Biochemist: The target is a general stress protein from Pseudomonadota with an FMN-binding split barrel domain, and the binder is a 68-residue minibinder.

The target sequence, possibly just one domain of the protein, is: MSNEADIRHRFWTELSQSPFVMIGLQGSHEHSLPMTAQLDPGANHCFWFYTTKDNRLAPGGAAMAQFAGKGHYLFACIDGTLVPETDPAVIDRYWTHEVAAWYPGGRQDPNLLMLRFDLGHAEIWRADMSLGGVFKQMFGGDVRDEMRGKHVEVSL

The starting binder is: SRMTRAERRALLRERARRLLAVVRNVMGVRRGSEEERRVRAELEQYLKDEFGADNDDVIEAALAVFDE

In silico complex, binder last:
Amino acid sequence: MSNEADIRHRFWTELSQSPFVMIGLQGSHEHSLPMTAQLDPGANHCFWFYTTKDNRLAPGGAAMAQFAGKGHYLFACIDGTLVPETDPAVIDRYWTHEVAAWYPGGRQDPNLLMLRFDLGHAEIWRADMSLGGVFKQMFGGDVRDEMRGKHVEVSL
Amino acid sequence: SRMTRAERRALLRERARRLLAVVRNVMGVRRGSEEERRVRAELEQYLKDEFGADNDDVIEAALAVFDE
């Protein structure tokens, strides 16, 4: 738990310093898109993207993001759900000149779509892990037991 | 409560897709590169060592995500 809490804290710290993710809808054959995550310091369960209604993420639903920290010391794969954010207060909260440049109609631009990414499960690893260590994290433990048929080891 | 073979196949494929998405999208490994082929080969060896010969078809199905 404390080690998991430490790696979770590192993830949010790294993301805040370099808030760029690759993201795509689950089950899509299309390549993931680079997106800039908008972060609320008090929220550890989601982040947001400004996009447009014609963006291929617009349907929403189950999605997967990939992240590499600045300097490539940390990597993550994150499952979650994309949903529309319609609260004008949230849309206003992260509005900057850089964001505004993409929307000729401003905050009222009819093509503006803000998406919230509600985070679920994440695999997070440090760059100093060997490929064997990464494989063990992703394919070991319960996965290995399921593949070997050992799930009845719990005291029957 | 035991997973079916189809469920095992789906689980392993899902995990392989997660790994490959990180490798391709944020680690800078290009599709079809020598580096990607090395990752595939090392994963194949790892999975065969850990899961045994009875799962060869499930393992190969998971490695097929590299061809997608």

What is the site like?

Structural biologist: The target's strands supply Gln66, Phe75, Cys77, Asp79, Glu123 and Trp125, while its helical region supplies Phe135, Met138, Phe139, Val143 and Met147. The binder's first helix spans both areas, and its second lies against the helical one. All the structures and binding effects we discuss are computed, not measured.

Biochemist: Each round tests a mutation on the incumbent, the best design so far. What does arginine in place of the binder's Met27 do?

Structural biologist: It is expected to hurt. Met27, on the first helix, rests against the target's Phe75, and the arginine variant cannot be placed reliably. A charge may be a poor substitute for that nonpolar contact.

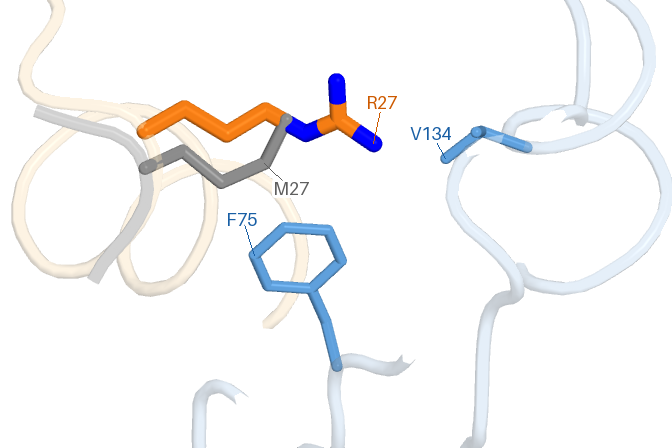
Arginine in place of Met27 near target Phe75 and Val134, with the old side chain gray, the new one orange and target residues blue. Only one of the repeated predictions is pictured each time, with dashes for its possible hydrogen bonds; only those that persist from model to model count as bonds in the text.

Biochemist: And serine in place of Asn25?

Structural biologist: Predicted affinity decreases. This first-helix asparagine hydrogen-bonds to the target's Ser32 and Gln66 and touches its Met22. The variant's binding geometry is uncertain, but serine may be too short to reach both polar partners.

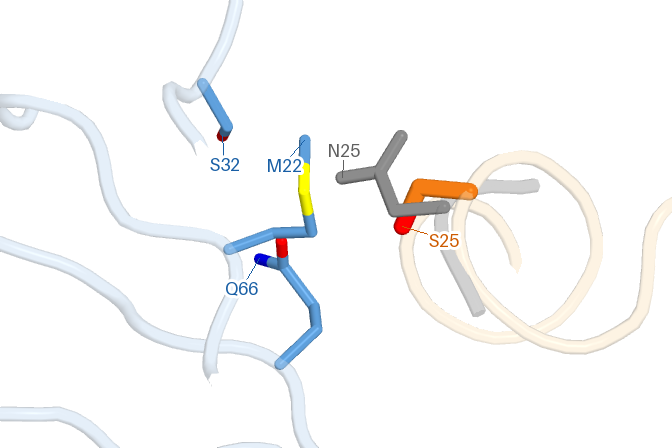
Serine in place of Asn25, with target Met22, Ser32 and Gln66.

Biochemist: What about tryptophan in place of Arg18?

Structural biologist: That is predicted to destabilize the complex. From the first helix, Arg18 forms a salt bridge with the target's Asp79 and lies against its Cys77 and Met138. No dependable arrangement emerges with tryptophan, which is bulky and cannot supply the charge.

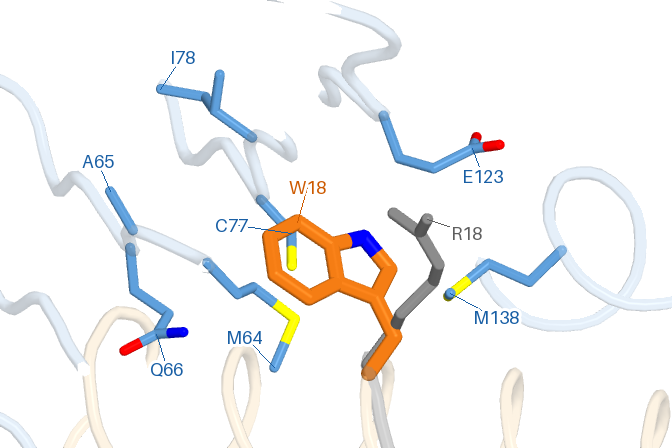
Tryptophan in place of Arg18, overlaid on the incumbent's pose near target Gln66, Cys77 and Met138.

Biochemist: Lysine in place of Leu19?

Structural biologist: Predicted affinity decreases sharply. Leu19, also on the first helix, meets the target's Phe135. The variant has no trustworthy placement, plausibly because burying a charge beside that ring is costly.

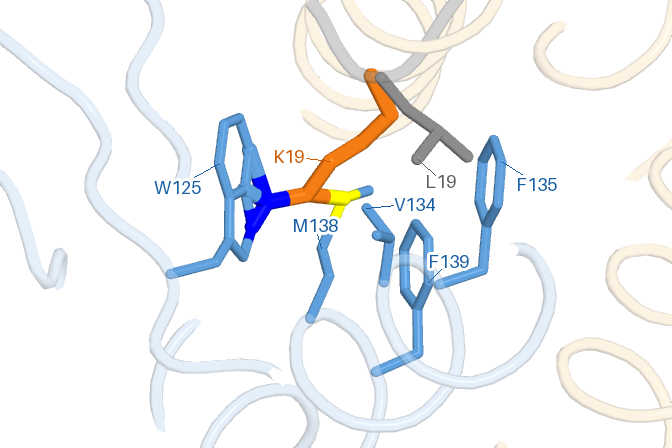
Lysine in place of Leu19, with target Trp125, Phe135 and Met138.

Biochemist: How does asparagine in place of Arg18 fare?

Structural biologist: It is expected to hurt, and how this variant sits is unclear. Neither small asparagine nor large tryptophan can form the salt bridge to the target's Asp79, which suggests that arginine's charge and reach matter.

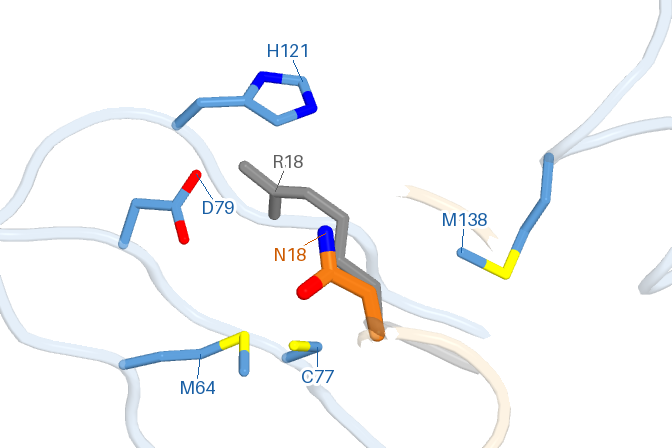
Asparagine in place of Arg18, overlaid on the incumbent's pose near target Cys77, Asp79 and Met138.

Biochemist: And leucine in place of Asn25?

Structural biologist: Predicted affinity decreases, leaving no reliable bound structure. Leucine is roughly asparagine's size, but its side chain cannot hydrogen-bond to the target's Ser32 or Gln66. Taken with serine, this suggests a need for both polarity and length.

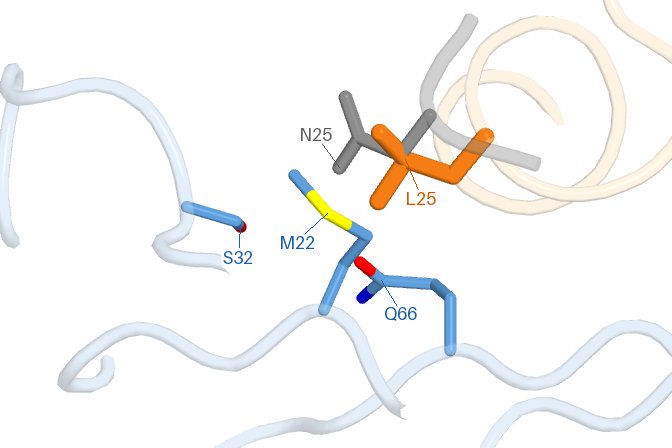
Leucine in place of Asn25, overlaid on the incumbent's pose near target Met22, Ser32 and Gln66.

Biochemist: What about lysine in place of Arg15?

Structural biologist: Predicted affinity increases, and this becomes the incumbent. On the first helix, lysine keeps arginine's target contacts: the Glu123 salt bridge, the hydrogen bond to the Met138 backbone and the packing against Phe139. It also packs against Met138, so the slimmer cation may fit more closely. Elsewhere, binder Val22 gains target Phe75, while binder Glu50 loses its salt bridge to target Arg148.

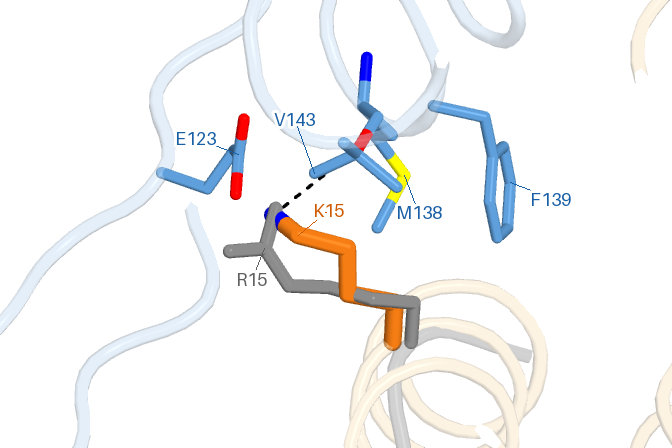
Lysine in place of Arg15, with target Glu123, Met138 and Phe139.

Biochemist: Leucine in place of Tyr46?

Structural biologist: That is expected to hurt badly. Tyr46, on the second helix, lies against the target's Phe135. The variant's position is unresolved, but leucine probably cannot reproduce the broad contact between aromatic rings.

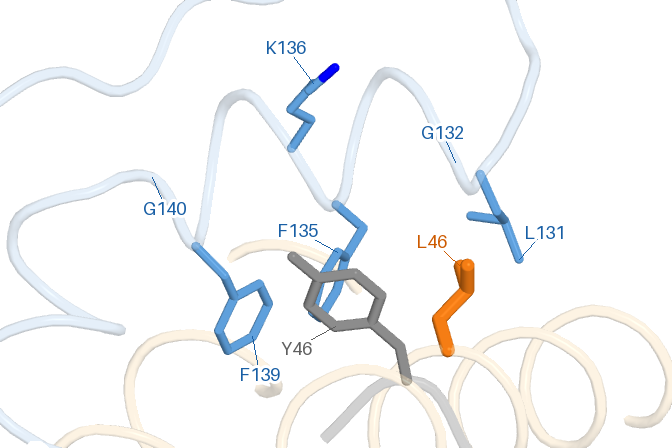
Leucine in place of Tyr46, with target Phe135, Lys136 and Phe139.

Biochemist: What does valine in place of Met3 do?

Structural biologist: Predicted affinity is essentially unchanged, so the incumbent keeps methionine. Either residue in this loop touches the target's Glu146, though the backbone hydrogen bond to it disappears with valine. Other contacts shift too, including loss of the hydrogen bond from binder Lys15 to target Met138, with little apparent net cost.

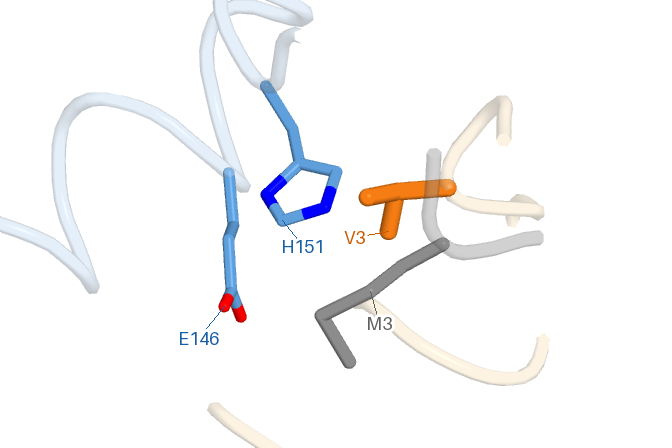
Valine in place of Met3, with target Glu146 and His151.

Biochemist: And histidine in place of Leu11?

Structural biologist: It is predicted to destabilize the complex greatly. Leu11, on the first helix, touches the target's Val143, whereas histidine finds no consistent partner. Binder Arg8 also loses a hydrogen bond to the backbone of target Glu146. The polar ring seems ill suited to this aliphatic spot.

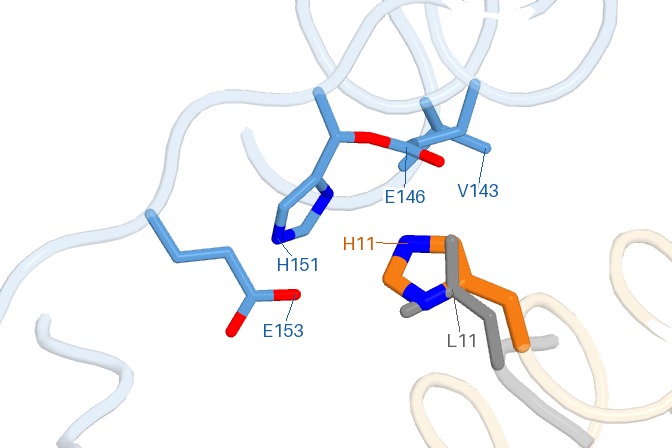
Histidine in place of Leu11, with target Val143 and Glu146.

Biochemist: Methionine in place of Tyr46?

Structural biologist: Predicted affinity decreases steeply, with no convincing bound arrangement. Like leucine, methionine is hydrophobic but has no ring, so hydrophobicity alone appears insufficient beside the target's Phe135.

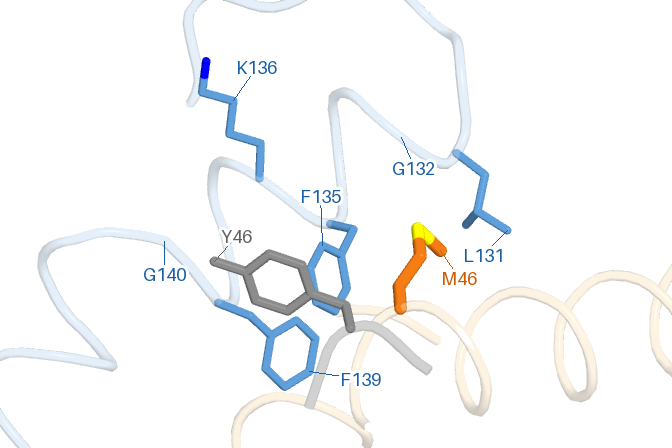
Methionine in place of Tyr46, with target Phe135, Lys136 and Phe139.

Biochemist: How about methionine in place of Leu19?

Structural biologist: It is expected to hurt a great deal. Both residues contact the target's Phe135 and Met138, so the contacts do not explain it. Since an uncharged replacement also fares badly, leucine's branched shape may matter.

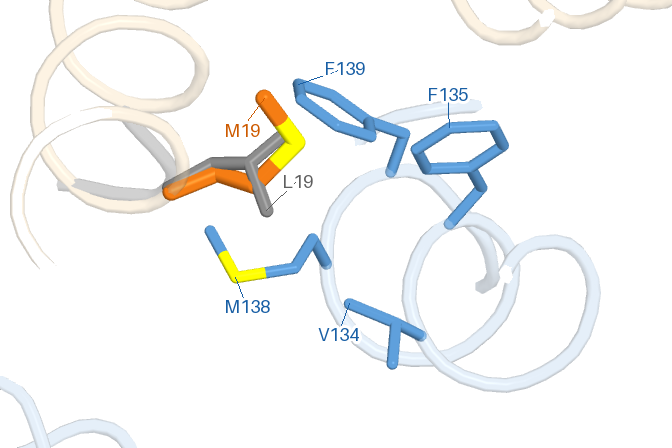
Methionine in place of Leu19, with target Phe135 and Met138.

Biochemist: And methionine in place of Leu43?

Structural biologist: This is predicted to stabilize the complex, and it joins Lys15 in the incumbent. The second-helix side chain still meets the target's Phe135 and Phe139. Around it, binder Leu19 gains target Trp125 and Val134, and binder Glu42 gains target Leu131, although Lys15 loses its hydrogen bond to target Met138 and Glu50 its packing against target Arg144. Methionine's flexibility may let its neighbours settle differently.

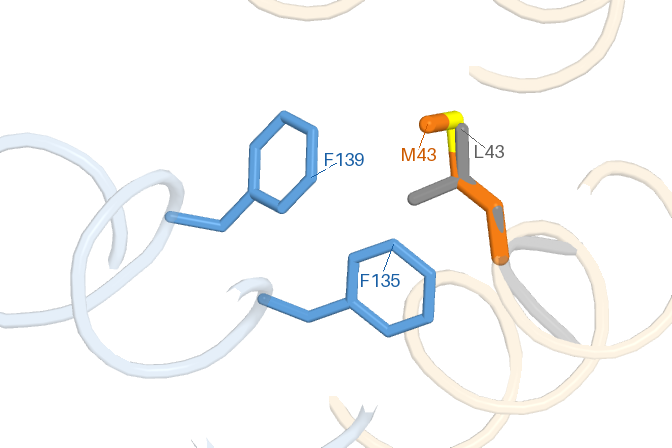
Methionine in place of Leu43, with target Phe135 and Phe139.

Biochemist: Isoleucine in place of Val22?

Structural biologist: There is a large decrease in predicted affinity. Val22, on the first helix, nestles among the target's Gln66, Phe75, Cys77 and Trp125, and isoleucine keeps only Gln66 and Trp125. Among other shifts, binder Leu19 loses target Trp125. The space seems too tight for an extra carbon.

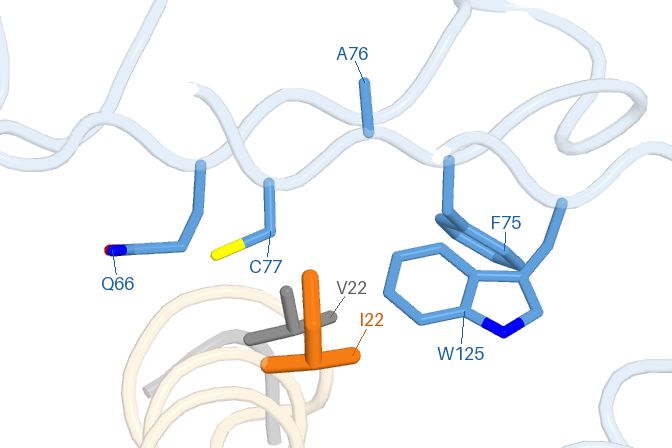
Isoleucine in place of Val22, with target Gln66, Phe75, Cys77 and Trp125.

Biochemist: What happens with tryptophan in place of Leu12?

Structural biologist: It is predicted to destabilize the complex severely. Leu12 reaches from the first helix to the target's Phe139 and Met147. The variant cannot be positioned with confidence, perhaps because the indole crowds those residues.

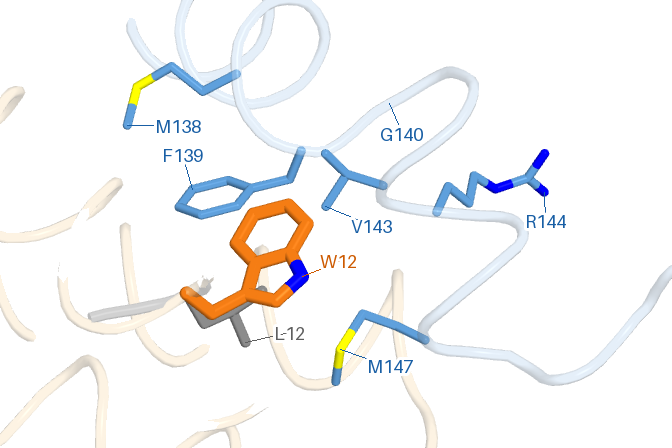
Tryptophan in place of Leu12, overlaid on the incumbent's pose near target Phe139, Val143 and Met147.

Biochemist: Tyrosine in place of Arg8?

Structural biologist: That is expected to hurt. Both side chains, early in the first helix, touch the target's Glu146 and Met147. Binder Met3 stops packing against that glutamate, while Lys15 regains its hydrogen bond to target Met138. Losing a positive charge near an acid may contribute, but the contacts give no clear answer.

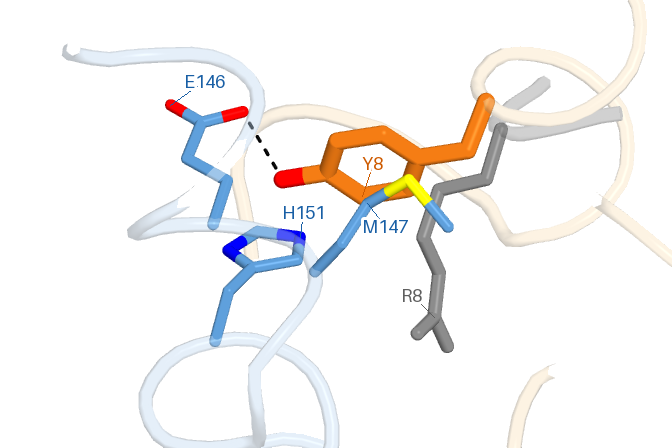
Tyrosine in place of Arg8, with target Glu146, Met147 and His151.

Biochemist: And tyrosine in place of Leu11?

Structural biologist: Predicted affinity decreases greatly. Tyrosine still touches the target's Val143, so no lost contact accounts for it. Together with histidine, it suggests that a polar ring fits here less well than a compact aliphatic group.

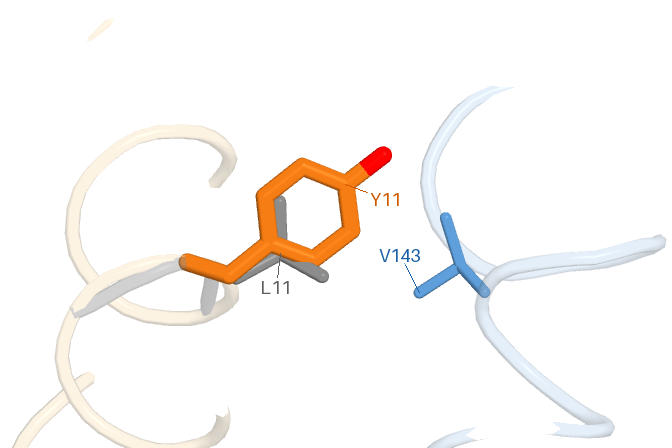
Tyrosine in place of Leu11, with target Val143.

Biochemist: What about isoleucine in place of Val26?

Structural biologist: It is expected to help, and is carried forward with Lys15 and Met43. This first-helix position keeps the target's Gln66 and Phe67, and trades its Met22 and Ala68 for Phe75. Binder Arg17 gains target Met64 and Lys15 recovers its hydrogen bond to target Met138, while binder Arg18 and Asn25 lose target His121 and Met22, respectively. Here the extra carbon may usefully reach an aromatic surface.

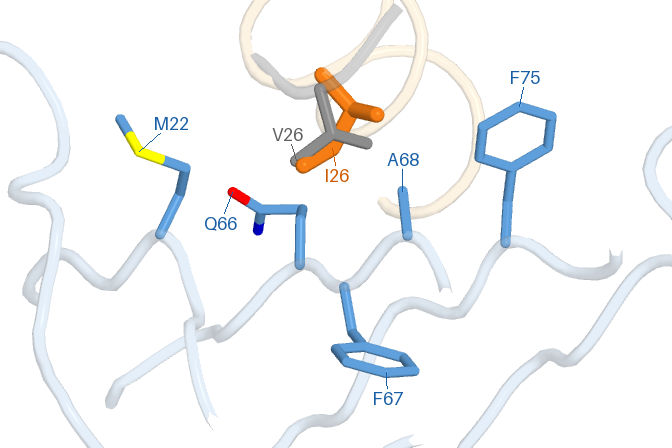
Isoleucine in place of Val26, with target Gln66, Phe67 and Phe75.

Biochemist: And arginine in place of Lys15?

Structural biologist: Predicted affinity decreases, so lysine stays. Arginine retains the packing and backbone hydrogen bond with the target's Met138, but loses the Glu123 salt bridge and the Phe139 contact. It makes both of those in the starting design, so its fit appears to depend on the surrounding residues.

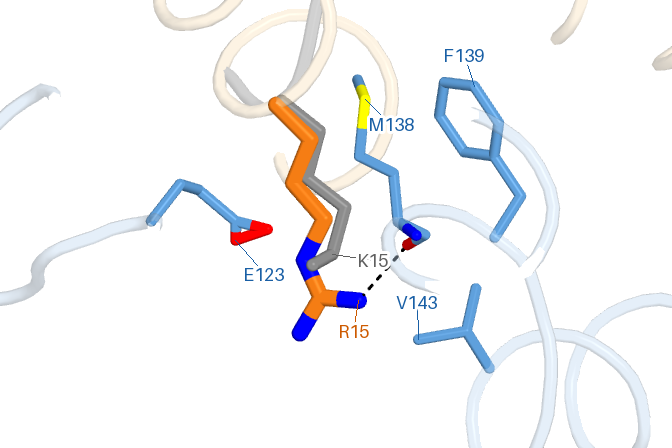
Arginine in place of Lys15, with target Glu123, Met138 and Phe139.

Biochemist: Which design is best overall?

Structural biologist: The one combining Lys15, Ile26 and Met43. Its predicted binding is far better than the starting design's, and its interface is modelled with confidence.

Its sequence is: SRMTRAERRALLREKARRLLAVVRNIMGVRRGSEEERRVRAEMEQYLKDEFGADNDDVIEAALAVFDE

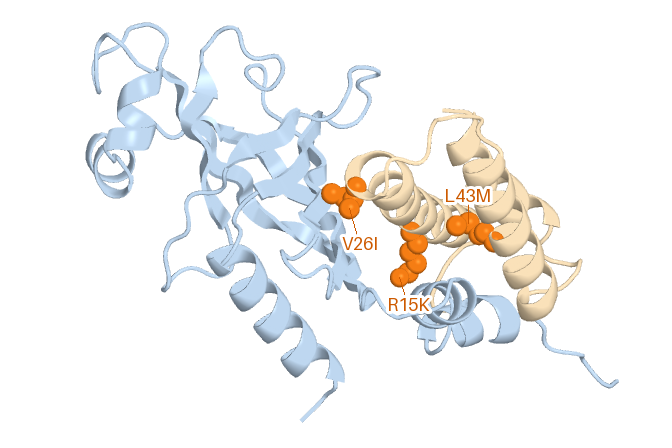
The whole final complex, with the target pale blue, the binder pale orange and the side chains that differ from the start as orange spheres.

Biochemist: So what does this target want from a binder?

Structural biologist: The predictions favor closely fitted nonpolar side chains against the target's helical region: leucines at binder positions 11, 12 and 19, methionine at 43 and an aromatic tyrosine at 46, together covering target Phe135, Met138, Phe139, Val143 and Met147. Binder Leu47 and Phe51 also contact this region, but are untested. Against the strands, the preference is for a small valine at 22 and the larger isoleucine at 26.

The favored polar anchors are binder Lys15 for target Glu123, Arg18 for target Asp79, and Asn25 for target Ser32 and Gln66, with Arg8 beside target Glu146. Binder position 3 tolerates valine.

The predictions argue against removing those anchors, placing a positive charge at 19 or 27, introducing rings at 11 or 12, or giving up the ring at 46. Even conservative swaps depend on location: methionine for leucine is expected to help at 43 but hurt badly at 19, and isoleucine for valine to help at 26 but hurt badly at 22.